# Exploring a minibinder's interface with a head decoration protein

The target is a bacterial head decoration protein, and the binder is a 68-residue minibinder with two helices.

Target sequence: MSINLGITKLTDIEPYNDIFPGLHPTMEVSEIVILSGQNLKRGACLGQINAEANPNNGKYTLWDEDSTDGSEVICGILGCDVDATIADGKGFMYVHGEFLKSGLSAGHEIIPGVYNNGSIVIKEDK

Starting binder: SEEELEELRRMIQLNQLQIGMLMNMLQEIEAGGGDSAADKIRIAQLQSQLEQFAEEKRQAEERYRRLQ

Modelled complex:
């Protein structure tokens, strides 16, 4: 049994340190629409399509650093499974927090680090 | 320990938030009719995830009571 956000076992949760305020109980979530054509699981890293001329503007897709539609920039982590294979699907995402790499997925290899101006911290597994 | 109690509080709070988000999504689907095949699949998926978060919350609450 494992939980992909590092909350499965209390002893596996890394303590917050003075440099990273991200261990706060600030569990800010946003309701989102996942773009059709995807079957995403909790822990998928998300980017937002950000182009006013794009008919999918404002929808979320798997974070992929090779994208050019805005989704190359991580903005949250999917908090629930969303099967949007046939049609757009509603979900929610965490917009702040610290996450364990092993629970996450993306369109590329995830490098632990600080993302999105500090709001998302991805840590190596312990 | 005090650290373990704080982590349990965070787990309980996180699960409350996640349950609330899923309940809102269920309410929205039901308000829209909830009758399509896609709706029924989504409802089942949301209910399954709700059950998981609720069980995690219950376990954390029980352990919290024991450590007090």
């Amino acid at each position: 049994m494992s939980i992909n956000l590092g909350i499965t076992k209390l002893t596996d949760i890394e303590p917050y340190n003075d440099i990273f305020p991200g261990l706060h109980p600030t569990m800010e979530v946003s309701e989102i629409v996942i773009l059709s054509g995807q079957n995403l699981k909790r822990g998928a890293c998300l980017g937002q399509i950000n182009a006013e001329a794009n008919p999918n503007n404002g929808k979320y897709t798997l974070w992929d650093e090779d994208s050019t539609d805005g989704s190359e920039v991580i903005c949250g982590i999917l908090g629930c499974d969303v099967d949007a294979t046939i049609a757009d699907g509603k979900g929610f995402m965490y917009v702040h927090g610290e996450f364990l790499k092993s629970g996450l997925s993306a369109g590329h290899e995830i490098i632990p680090g600080v993302y999105n101006n500090g709001s998302i911290v991805i840590k190596e597994d312990k | 320990s005090e650290e373990e109690l704080e982590e349990l509080r965070r787990m309980i709070q996180l699960n409350q938030l996640q349950i609330g988000m899923l309940m809102n999504m269920l309410q929205e689907i039901e308000a829209g009719g909830g009758d399509s095949a896609a709706d029924k699949i989504r409802i089942a998926q949301l209910q399954s995830q709700l059950e998981q978060f609720a069980e995690e919350k219950r376990q954390a609450e029980e352990r919290y009571r024991r450590l007090q």

All structures and binding changes here are computed, with no measurement to confirm them.

At the start, helix 1 lays L14, L17, M21, L22 and M25 across a largely hydrophobic target surface that includes M27, V29 and F92. Its Q18 hydrogen-bonds to target R42 and Y94, and its E28 forms a salt bridge with target K90. On helix 2, Q45 and Q49 meet the target loop around D81, and F53 leans on target R42. The binder's own R42 hydrogen-bonds to the target backbone at D81 and K90.

## Round 1: F53E

The predicted binding verdict for F53E is much worse. The helix 2 phenylalanine rests against target R42, and although glutamate could in principle pair with arginine, the variant has no reliable pose. The ring's broad surface may matter more than a complementary charge.

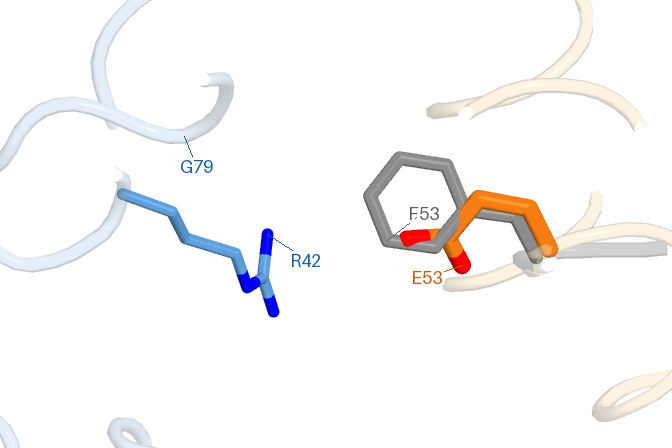
F53E, overlaid on the earlier pose near target R42 and G79, with the old side chain gray, the new one orange and target residues blue. Only one of the repeated predictions is pictured each time, with dashes for its possible hydrogen bonds; the text goes by what most predictions agree on, which may be fewer bonds.

## Round 2: Q18W

Benchmarked against the running best, Q18W ranks far lower for predicted binding. Q18, midway along helix 1, hydrogen-bonds to target R42 and Y94 and touches F92. Tryptophan yields no trustworthy pose, perhaps because it is too bulky and cannot reproduce the amide's bonding.

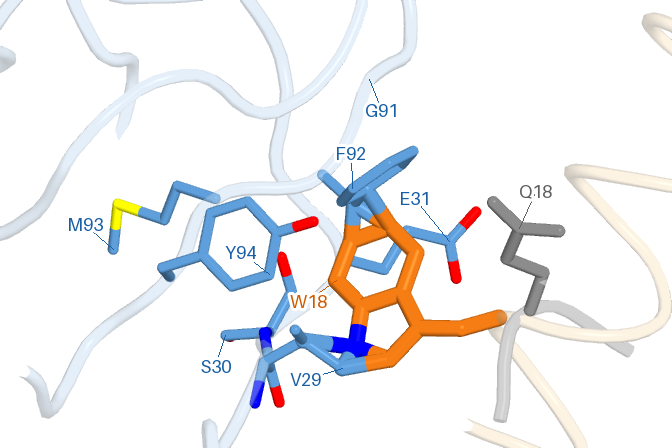
Q18W near target V29, E31, F92 and Y94.

## Round 3: Q49N

Where Q49N is made, predicted affinity climbs sharply. One methylene shorter, this helix 2 residue still touches target C80 and hydrogen-bonds to the D81 backbone, though it no longer nestles against D81.

The binder shifts, bringing A38 onto target I86, I41 onto target D83 and M25 onto target E31. E28 escapes the like charge of target E31, while Q18 loses its bond to target R42 and M25 leaves target F92. The shorter tether plausibly seats the whole binder better. Q49N joins the running best.

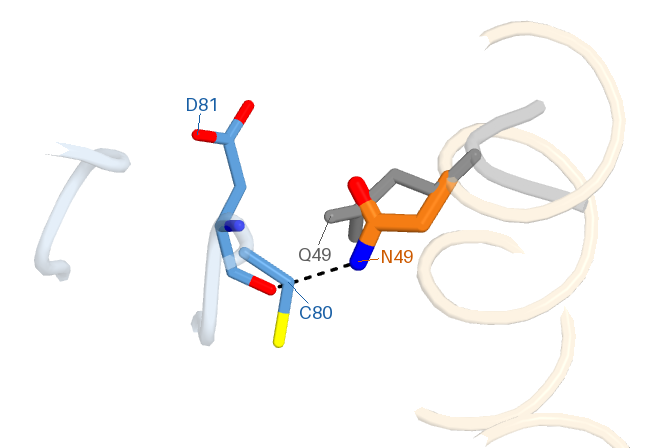
Q49N beside target C80 and D81.

## Round 4: A54Q

For the A54Q variant, predicted affinity improves. Neither residue at this helix 2 position keeps steady contact with the target. The pose shifts and binder R42 loses its bond to the target K90 backbone, so the contacts do not explain the gain. A54Q is carried forward.

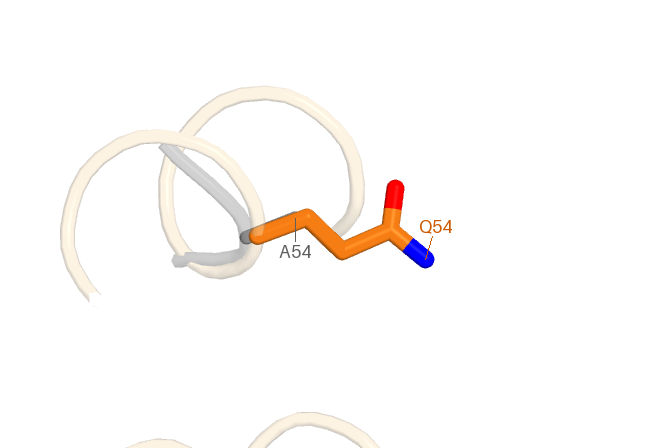
A54Q, with the old binder overlaid on the new pose and no target residue close enough to draw.

## Round 5: Q18M

In the model, Q18M renders the binder far less sticky toward the target. Methionine touches target V29, F92 and Y94 but gives up the hydrogen bond to Y94. A new salt bridge from binder E56 to target R42 does not compensate. Taken with round 2, this suggests that position 18 needs its polar amide.

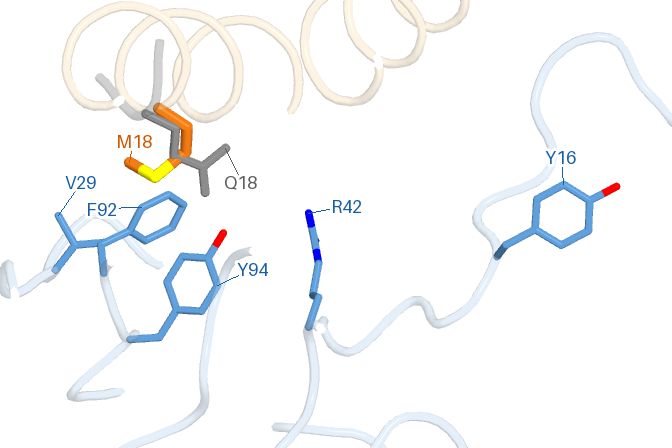
Q18M among target Y16, V29, R42, F92 and Y94.

## Round 6: L22I

Introduced into helix 1, L22I gives a predicted affinity that is badly compromised. Both isomers touch target F92, so the contacts explain little. Isoleucine branches closer to the backbone, which may suit the helix less well or force the accompanying shift in pose.

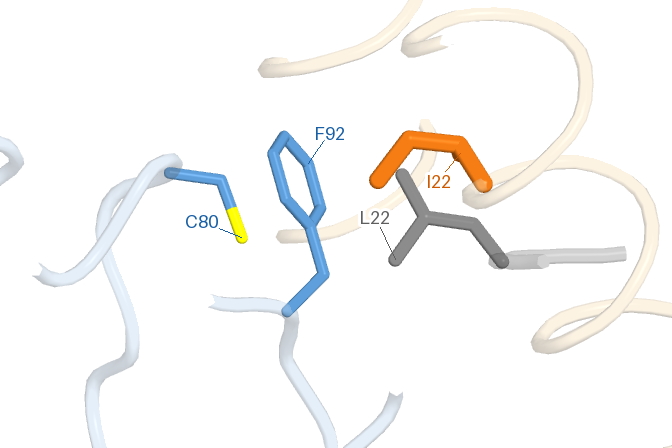
L22I beside target C80 and F92.

## Round 7: N49I

The computed binding verdict for N49I is much worse, and the variant cannot be placed with confidence. Isoleucine's side chain cannot make asparagine's hydrogen bond to the target D81 backbone, so helix 2 probably loses an anchor.

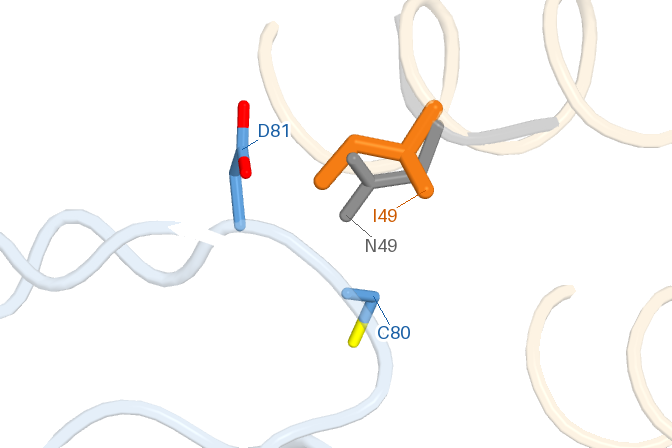
N49I, overlaid on the earlier pose beside target C80 and D81.

## Round 8: M21Y

Against the running best, M21Y ranks far lower for predicted binding. On helix 1, M21 spans target V29, E31 and F92. Tyrosine adds a hydrogen bond to the V29 backbone but loses F92, and the shifted pose puts binder E28 near the like-charged target E31. A rigid ring seems to fit less well than flexible methionine.

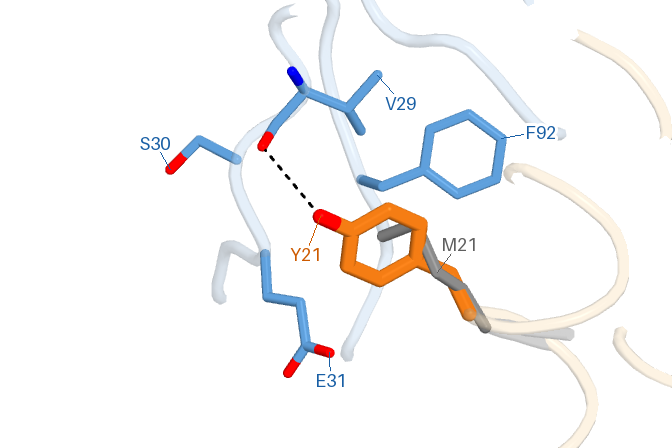
M21Y near target V29, S30, E31 and F92.

## Round 9: E62N

Where E62N is made, predicted affinity is roughly preserved. The pose moves, but neither side chain, late in helix 2, has a steady target partner, which may be why the charge matters little. The running best keeps E62.

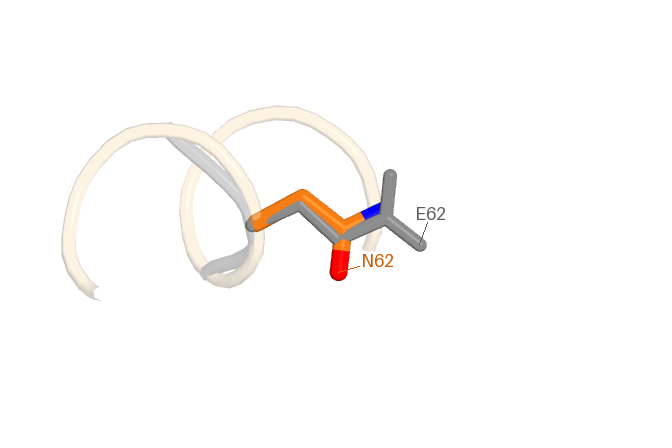
E62N, with the old binder overlaid on the new pose and no target residue close enough to draw.

## Round 10: N49Q

For the N49Q variant, predicted affinity declines steeply. Glutamine keeps the bond to the target D81 backbone, but round 3's gains unravel: M25, A38 and I41 leave target E31, I86 and D83, respectively. Since both amides make the bond, length is the likely difference.

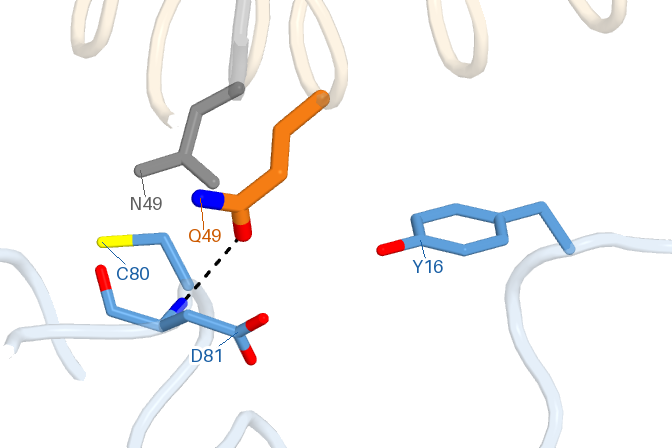
N49Q near target Y16, C80 and D81.

## Round 11: L14V/M21L

Together, L14V/M21L make the modelled binder much less sticky. On helix 1, position 14 trades target Y94 for P25 and M27, while L21 keeps methionine's partners, target V29, E31 and F92. Elsewhere, L17 leaves target V29 and A38 leaves target I86. Shorter side chains may reseat the helix unfavorably, but neither swap can be blamed alone.

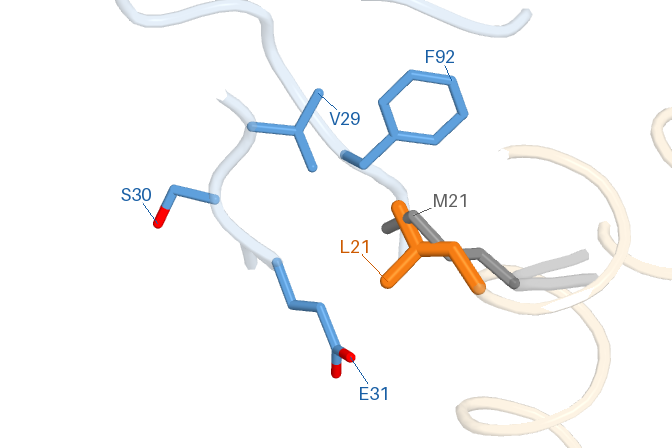
The M21L swap near target V29, S30, E31 and F92.

## Round 12: E28I

Introduced near the end of helix 1, E28I severely compromises predicted affinity. Glutamate forms a salt bridge with target K90, whereas isoleucine only grazes that lysine, and A38 also loses target I86. The charge pair probably pins this end of the binder.

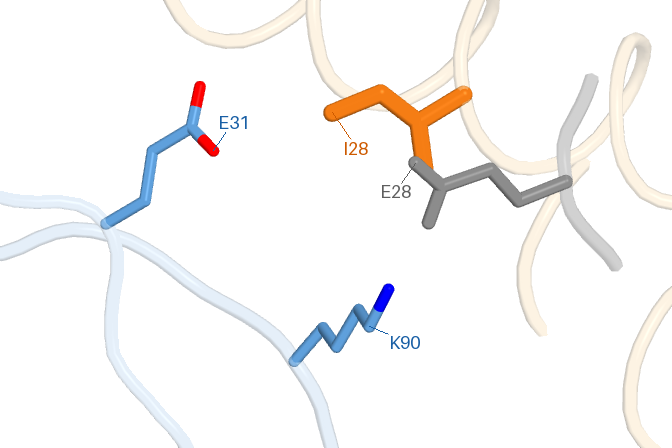
E28I near target E31 and K90.

## Round 13: Q45E

The predicted binding verdict for Q45E is much worse. On helix 2, Q45 rests against target D81. Glutamate extends the contact to target V82 and D83 and hydrogen-bonds to their backbone, but it also sets a negative charge beside D81. Repulsion from this acidic loop likely outweighs the added contacts.

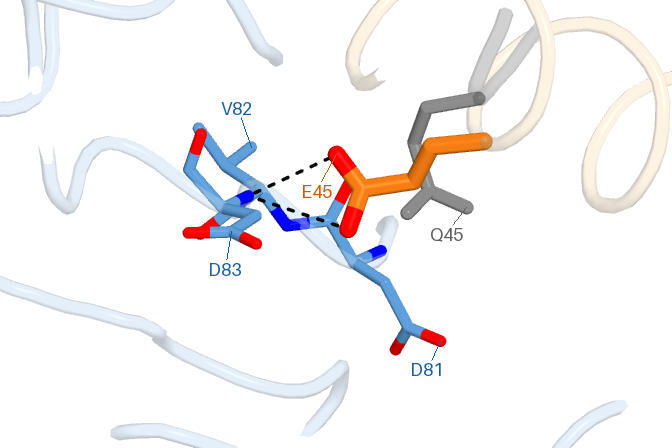
Q45E beside target D81, V82 and D83.

## Round 14: M25G

Compared with the running best, M25G ranks far lower for predicted binding. M25 reaches from helix 1 to target E31, K90 and G91, and glycine holds none of them. Lost packing is the likely cost, and glycine also tends to destabilize helices.

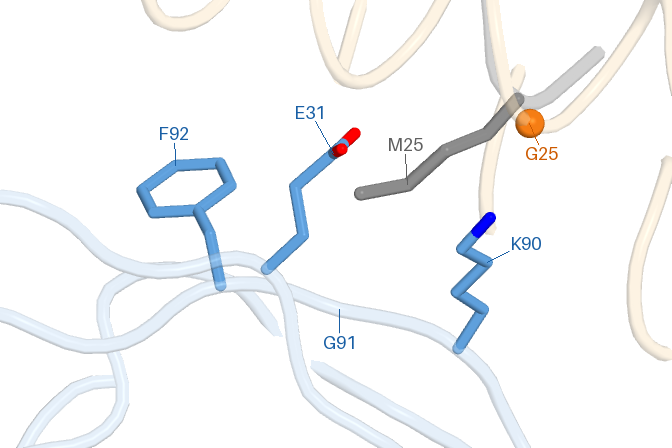
M25G near target E31, K90, G91 and F92.

## Round 15: M25I

Where M25I is made, predicted affinity slips, though less than with glycine. Isoleucine retains target E31, K90 and G91, but in the shifted pose F53 leaves target C80 and E28 nears target E31. Hydrophobic bulk seems to do part of the job, with methionine's long, unbranched chain fitting better.

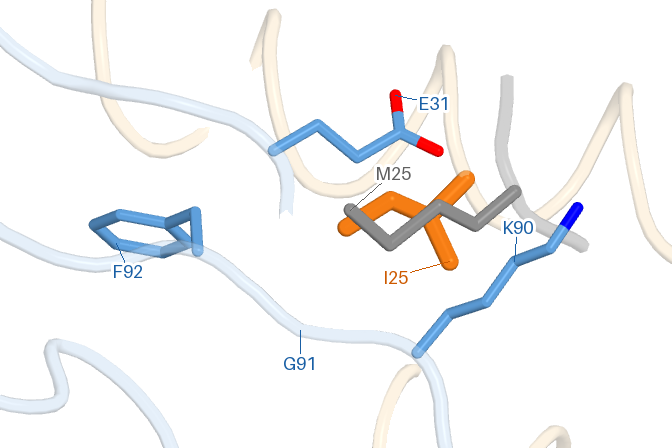
M25I near target E31, K90, G91 and F92.

## Round 16: N49H/E62Q

For the N49H/E62Q variant, predicted affinity declines sharply. Histidine keeps target C80 and the D81 backbone bond, touches target R42 and hydrogen-bonds to target Y16. Yet M25, A38 and I41 lose the same contacts as in round 10. Q62 has no steady partner, so the larger residue at 49 is the likelier cause, though the swaps are not separated.

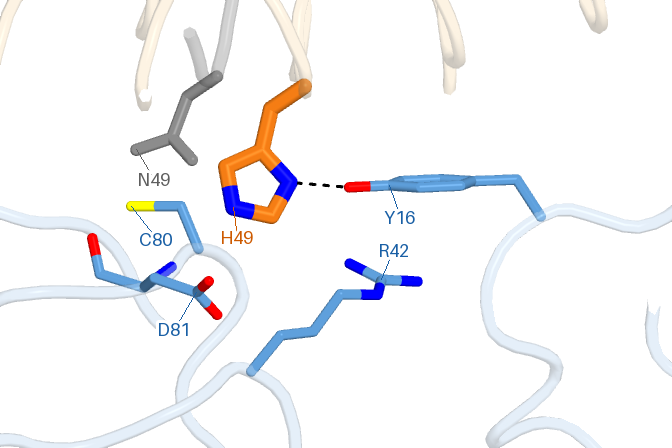
The N49H swap among target Y16, R42, C80 and D81.

## Round 17: Q45T/Q59R

In the model, Q45T/Q59R makes the binder stickier toward the target. The small, neutral threonine stays against target D81, and N49 now nestles against D81 too. Position 59, further along helix 2, has no steady contact before or after. A closer fit to the loop could explain the gain, but neither swap is tested alone. Both enter the running best.

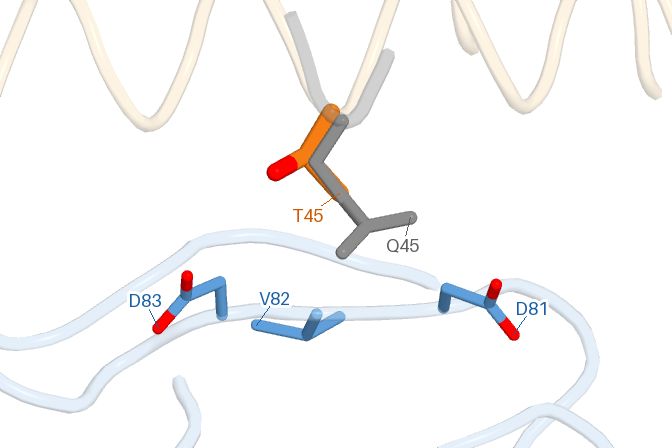
The Q45T swap beside target D81, V82 and D83.

## Round 18: M23Q

Introduced into helix 1, M23Q leaves predicted affinity about the same. The pose shifts, but neither residue steadily touches the target, which fits a position outside the interface. The running best keeps M23.

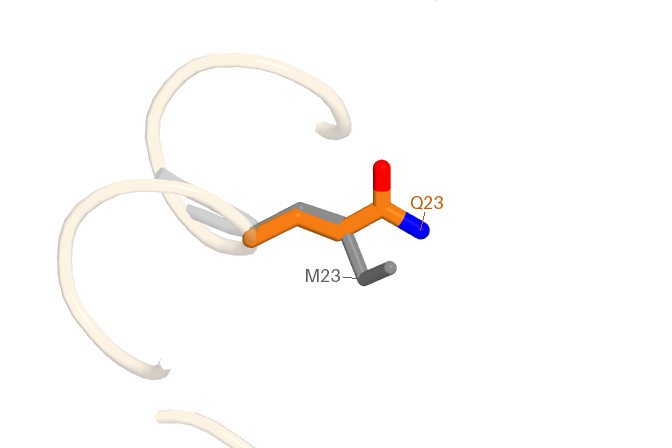
M23Q, with no target residue close enough to draw.

## The resulting design

The best design overall carries Q45T/Q49N/A54Q/Q59R, all on helix 2. It ranks far above the start for predicted binding, and its interface is modelled with confidence.

Final binder: SEEELEELRRMIQLNQLQIGMLMNMLQEIEAGGGDSAADKIRIATLQSNLEQFQEEKRRAEERYRRLQ

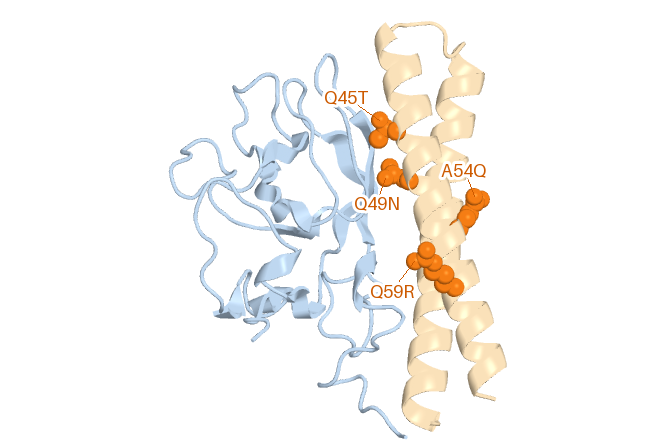
The whole final complex, with the target pale blue, the binder pale orange and side chains that differ from the start as orange spheres.

## What this target wants

On helix 1, the predictions favor hydrophobic side chains of particular shapes: M21 over target V29 and F92, L22 against F92, and M25 along target E31, K90 and G91. Among them they favor two polar residues, Q18 bonding to target Y94 and E28 pairing with target K90. Binder E7, L8, R10, L14 and L17 extend the final interface, but none is tested alone.

On helix 2, they favor a short amide at 49 that bonds to the target D81 backbone, in a pose that lets A38 and I41 reach the target loop around D83 and I86. Position 45 appears to suit a neutral residue, and 53 an aromatic one, which ends up against target C80 and F92. Q54 helps for reasons the contacts do not reveal, and R59 has no separate test.

The predictions disfavor glutamate at 45 or 53, hydrophobic replacements at 18 or 28, tyrosine at 21, glycine at 25, isoleucine at 22 or 25, and a longer or nonpolar residue at 49. Extra contacts alone do not reliably improve predicted binding here, and the favored side chains seem to be those that keep both helices seated at once.